Q: The target is a YCII-related domain-containing protein from Bacillales: MAYFAAILEMQDESKNLTYRPHHLEYLEQLGKEGKVFAKGPFGDGSGGMVIYIADNVEKAKQLAENDPYVQEGVRKLDLREWKLQLVQA

The starting minibinder is: SLTPEELAELREIYAALGADEDAFPKSPASEEDILEAARFFGKNAGRFTKKEEIELARRLAAILEKYRARQ

A: Every structure and outcome here comes from computational prediction, with nothing measured in a lab.

Q: The first round changes the binder's Phe41 to Leu and Arg68 to Tyr. What happens?

A: Predicted affinity falls sharply. In the starting design, Phe41 on helix 2 rests against target Arg20, and Arg68 on helix 3 hydrogen-bonds to the backbone of target Ser14. The variant cannot be placed reliably, and this round does not separate the two effects. Neither substitution is kept.

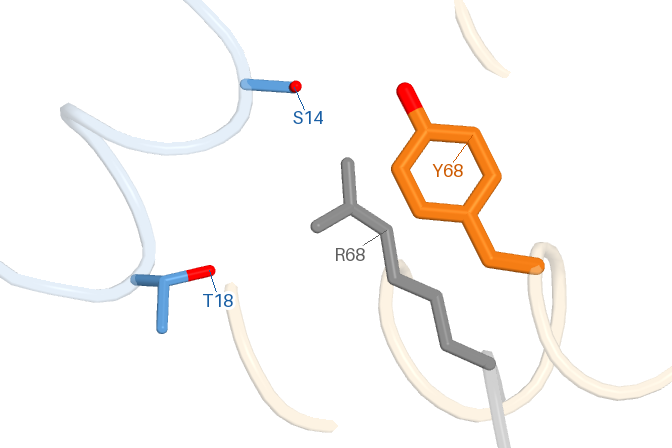
Arg68 to Tyr is shown near target Ser14 and Thr18, with the old side chain gray, the new one orange and target residues blue. Throughout, dashed lines are the polar contacts of just the one model drawn; the text counts only contacts that most of the models share.

Q: What about Ala61 to Leu, on the binder's helix 3?

A: Predicted binding is much weaker, so alanine stays. Its methyl group sits against target Pro21. Leucine may be too bulky for that spot, though there is no trustworthy bound structure to confirm it.

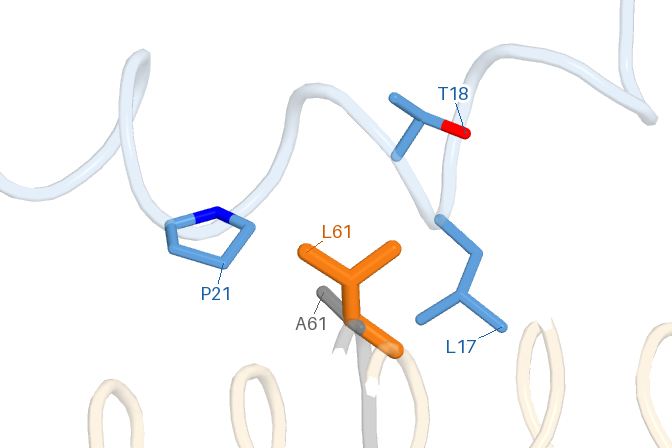
Ala61 to Leu is shown with target Leu17, Thr18 and Pro21.

Q: And Gly42 to Ala, on helix 2?

A: The calculation disfavors it, and it is dropped. Gly42 only grazes target Arg20 and Pro41. The alanine variant's placement is uncertain, and the contacts do not explain the loss.

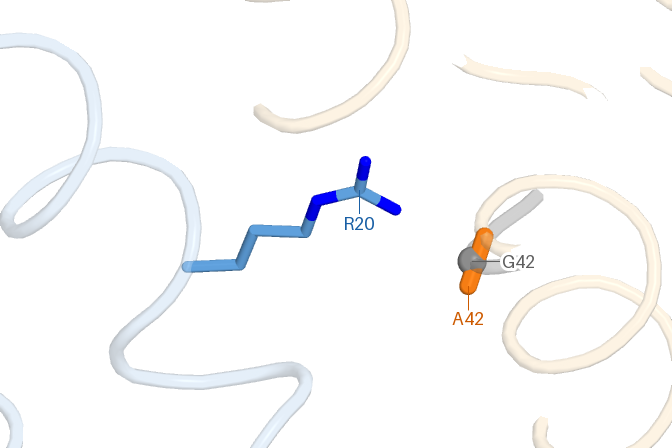
Gly42 to Ala is shown beside target Arg20.

Q: How does Lys50 to Glu fare, on helix 3?

A: Predicted affinity rises, making this the current lead. Lysine hardly reaches target Glu28, whereas glutamate lies against it, and binder Ala61 gains contact with target Leu17. The added packing may help, but neighboring negative charges normally repel, so the contacts explain this only in part.

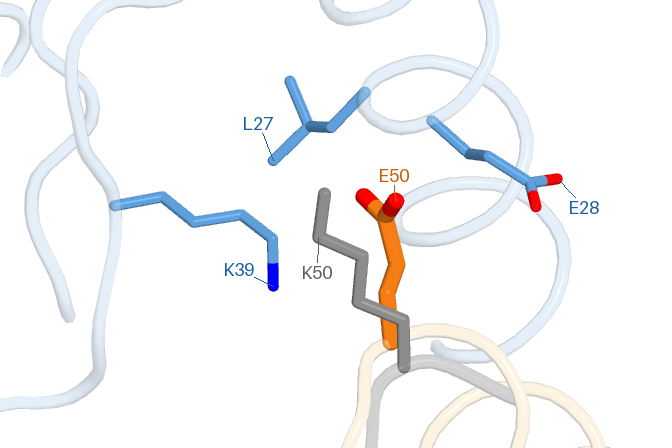
Lys50 to Glu is shown with target Leu27, Glu28 and Lys39.

Q: With Glu50 in place, what does Phe41 to Tyr do?

A: It is predicted to weaken binding and is set aside. Either ring rests on target Arg20, but binder Glu53 loses contact with target Leu24, and binder Ala61 with target Leu17. Accommodating the extra hydroxyl may shift how helix 3 sits.

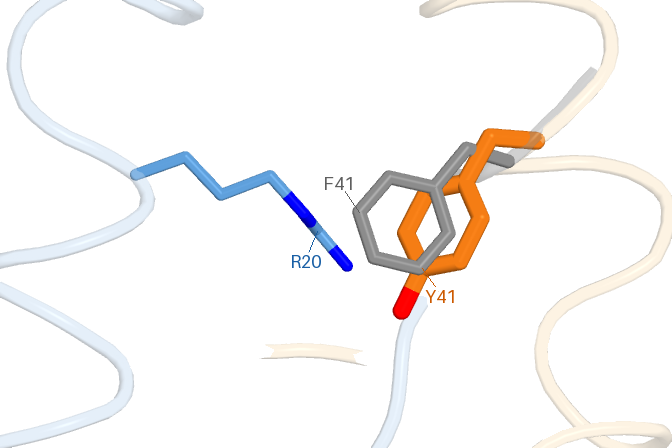
Phe41 to Tyr is shown next to target Arg20.

Q: What follows from changing the binder's Arg68 to Ala?

A: The variant is inferior by the score, so arginine remains. Alanine cannot supply the side-chain hydrogen bond to the backbone of target Ser14 and makes no lasting contact. Binder Ala38 gains a backbone hydrogen bond to target Arg20, apparently too little to compensate.

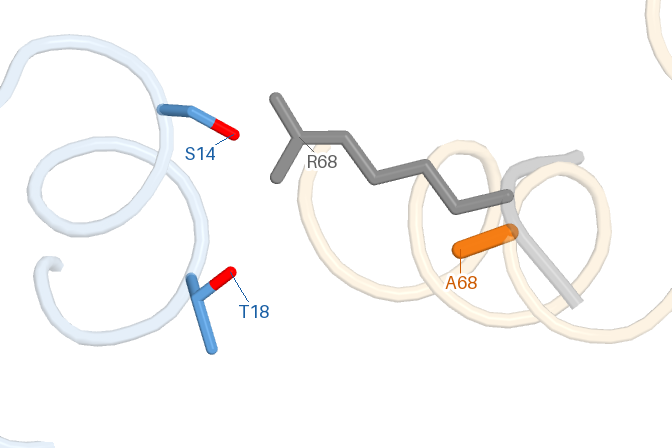
Arg68 to Ala is shown with target Ser14 and Thr18.

Q: How about Ile54 to Val, on helix 3?

A: Predicted affinity falls steeply, and the current lead stands. Ile54 nestles against Leu24, Glu25 and Glu28 on a target helix, while the valine variant has no dependable placement. Valine is just one carbon smaller, which suggests that isoleucine's full reach is needed to fill this patch.

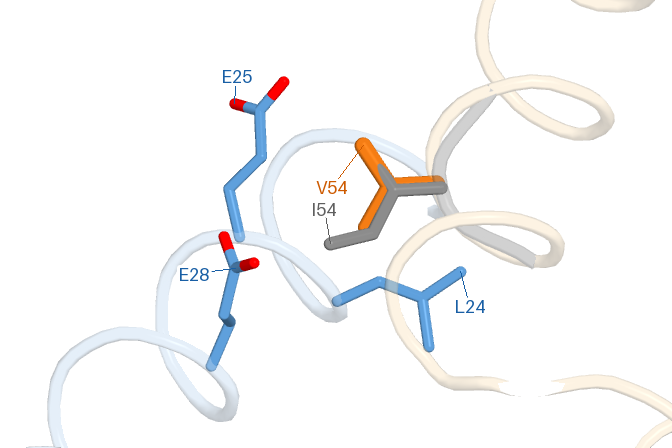
Ile54 to Val is overlaid on the earlier design's pose, beside target Leu24, Glu25 and Glu28.

Q: This round pairs Glu53 to Tyr with Arg58 to Tyr, both on helix 3. What is the result?

A: The pair is strongly disfavored by the calculation and is discarded. Tyr53 still touches target Leu24 but gives up the salt bridge to target Lys39. Tyr58 keeps contact with target Pro21 and trades a salt bridge to target Glu25 for packing and hydrogen bonds with that residue and target His22. Binder Glu50 picks up a bridge to target Lys39. Losing the original charge pairs may outweigh these gains, though neither tyrosine can be blamed alone.

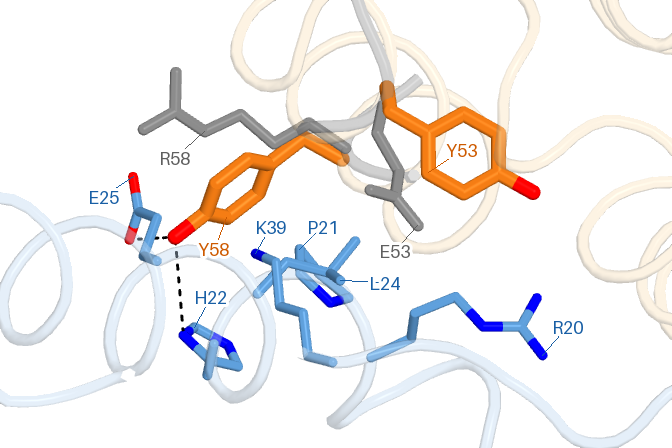
Glu53 to Tyr and Arg58 to Tyr are shown with target Arg20, Pro21, His22, Leu24, Glu25 and Lys39.

Q: What does the binder's Phe41 to Leu do by itself?

A: It is predicted to strengthen binding and joins Glu50 in the current lead. Leucine only brushes target Arg20, where the ring lay against it, but binder Ala38 gains a backbone hydrogen bond to that arginine. The salt bridge to target Lys39 passes from binder Glu53 to Glu50. A smaller side chain may let the helices settle differently. This also points to Tyr68 as the trouble in the first round, although that variant lacked Glu50.

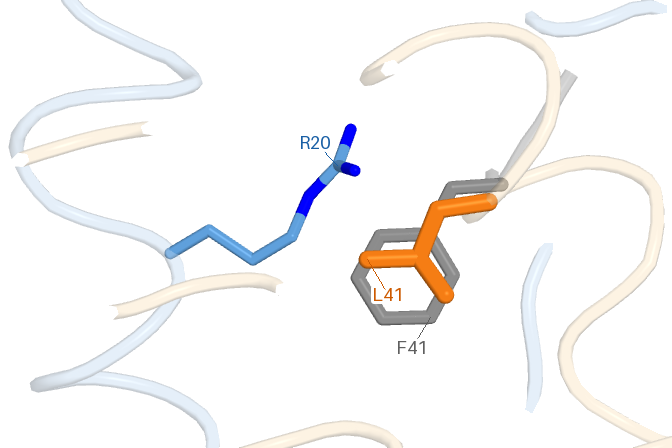
Phe41 to Leu is shown beside target Arg20.

Q: And Gly42 to Val, at the next binder position?

A: Predicted binding is essentially unchanged, so glycine stays. Valine makes fuller contact with target Arg20 and Pro41, but that arginine loses its hydrogen bond to binder Ala38 and its contact with binder Ala57. The gains and losses plausibly cancel.

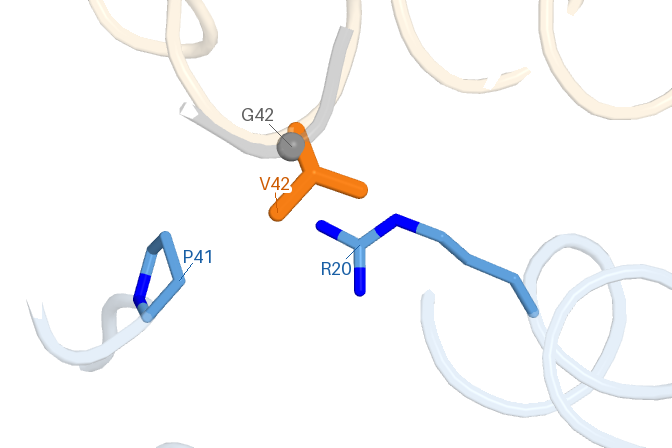
Gly42 to Val is shown with target Arg20 and Pro41.

Q: What comes of Glu50 to Leu together with Glu53 to Thr?

A: Predicted binding is far weaker, and both binder glutamates are retained. In the current lead, Glu50 touches target Glu28 and pairs with target Lys39, while Glu53 meets target Leu24. The variant yields no reliable complex. Removing both acids may leave that lysine without a partner, but their individual roles are unresolved.

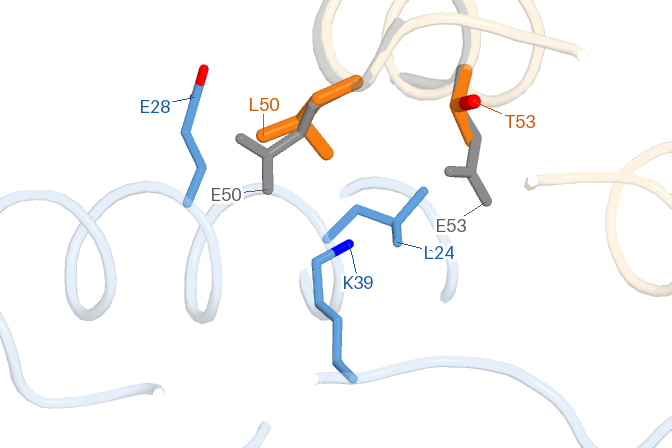
Glu50 to Leu and Glu53 to Thr are overlaid on the earlier design's pose, near target Leu24, Glu28 and Lys39.

Q: How does the binder's Arg58 to His compare?

A: It is about level by the score and is not adopted. Histidine keeps the contact with target Pro21 and replaces the salt bridge to target Glu25 with packing and a hydrogen bond. A full positive charge therefore seems dispensable here.

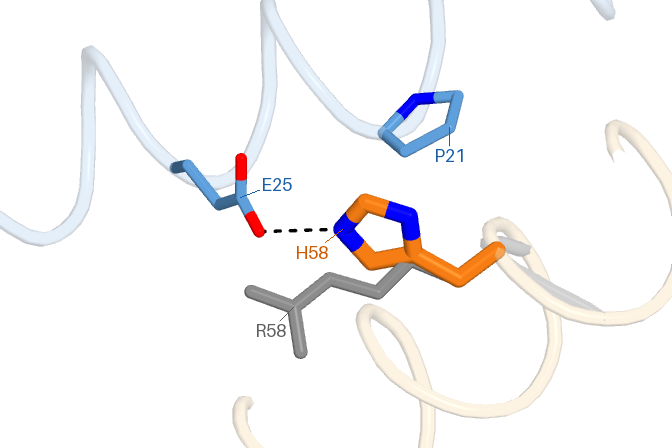
Arg58 to His is shown with target Pro21 and Glu25.

Q: What about Arg39 to Lys plus Gly42 to Asp, on helix 2?

A: The pair is superior by the score, and both enter the current lead. Arg39 was only skimming target Glu13, and Lys39 has no consistent partner. Asp42 forms a salt bridge with target Arg20 and rests on target Pro41, both of which glycine scarcely reached. Binder Leu35 also gains contact with target Leu17. The new charge pair is a plausible cause, but neither substitution is tested alone.

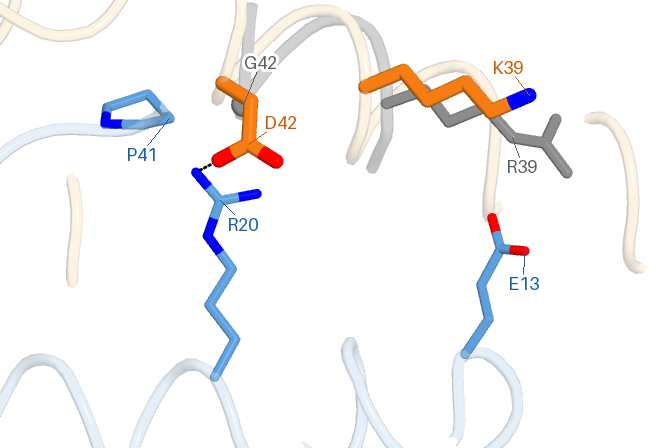
Arg39 to Lys and Gly42 to Asp are shown with target Glu13, Arg20 and Pro41.

Q: What happens with Leu60 to Val, on helix 3?

A: Predicted affinity falls a long way, so leucine is kept. Both side chains touch target Leu17, but with valine, binder Ala61 no longer does. Valine is shorter and its beta branching suits helices less well, and either feature could disturb this hydrophobic cluster.

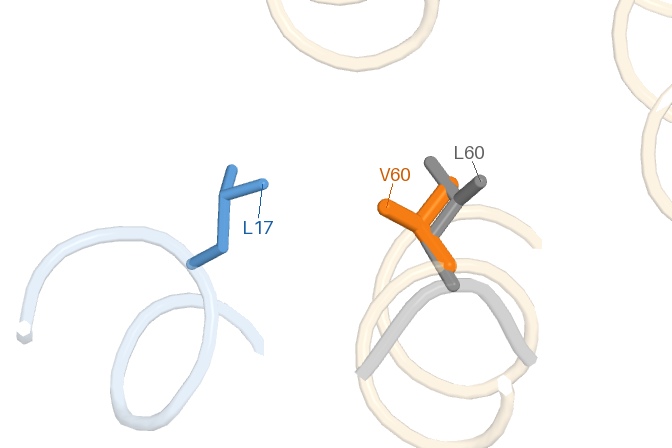
Leu60 to Val is shown beside target Leu17.

Q: And Asp42 to Trp with Glu50 to Asp in the binder?

A: They are predicted to weaken binding greatly and are not carried forward. No credible bound arrangement emerges. Tryptophan cannot reproduce the salt bridge from Asp42 to target Arg20, and the shorter Asp50 may struggle to reach target Lys39 as Glu50 does. Either or both could be responsible.

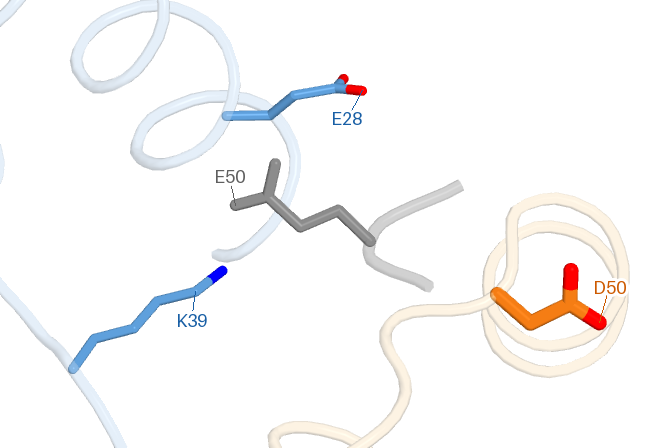
Glu50 to Asp is overlaid on the earlier design's pose, near target Glu28 and Lys39.

Q: How do the binder's Leu41 to Asp and Arg68 to His fare together?

A: The variant is far inferior by the score, leaving the current lead in place. Asp41 forms a salt bridge with target Arg20, where leucine simply packed, but that arginine loses its links to binder Ala38 and Ala57. His68 lacks the hydrogen bond to target Ser14, and binder Ala61 parts from target Leu17. The new bridge apparently cannot offset these losses, which cannot be assigned to one substitution.

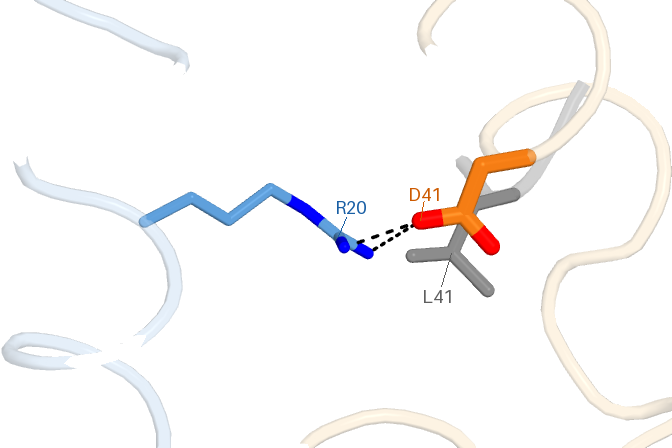
Leu41 to Asp is shown next to target Arg20.

Q: Which design is best overall?

A: The one carrying Arg39 to Lys, Phe41 to Leu, Gly42 to Asp and Lys50 to Glu. Its predicted binding is much stronger than the starting design's, and its interface is modelled with confidence.

Its sequence is: SLTPEELAELREIYAALGADEDAFPKSPASEEDILEAAKFLDKNAGRFTEKEEIELARRLAAILEKYRARQ

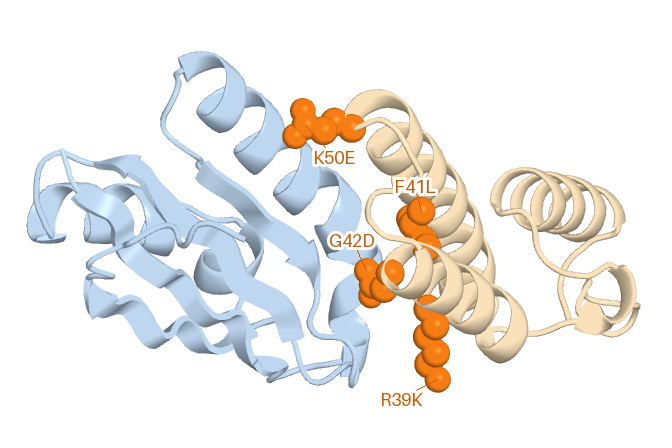
The whole final complex is shown with the target pale blue, the binder pale orange and the side chains that differ from the start as orange spheres.

Q: What does this target want from a binder?

A: The predictions favor closely fitted nonpolar side chains on helix 3: isoleucine at 54 against target Leu24, Glu25 and Glu28, leucine at 60 against target Leu17, and a small alanine at 61 against target Leu17 and Pro21. Binder Leu35, Ala38, Ala45, Ala57 and Leu64 extend the packing, though they are never varied.

Around that core, they favor leucine over an aromatic ring at binder position 41, and acids facing the target's basic residues. Binder Glu50 pairs with target Lys39, while Glu53 and Asp42, the latter favored together with binder Lys39, pair with target Arg20. Binder position 58 accepts arginine or histidine as a partner for target Glu25, and position 68 does best with arginine reaching the backbone of target Ser14.

The predictions argue against valine at binder position 54 or 60, leucine at 61, tyrosine at 41, alanine at 42 or 68, and combinations that strip away the interface acids.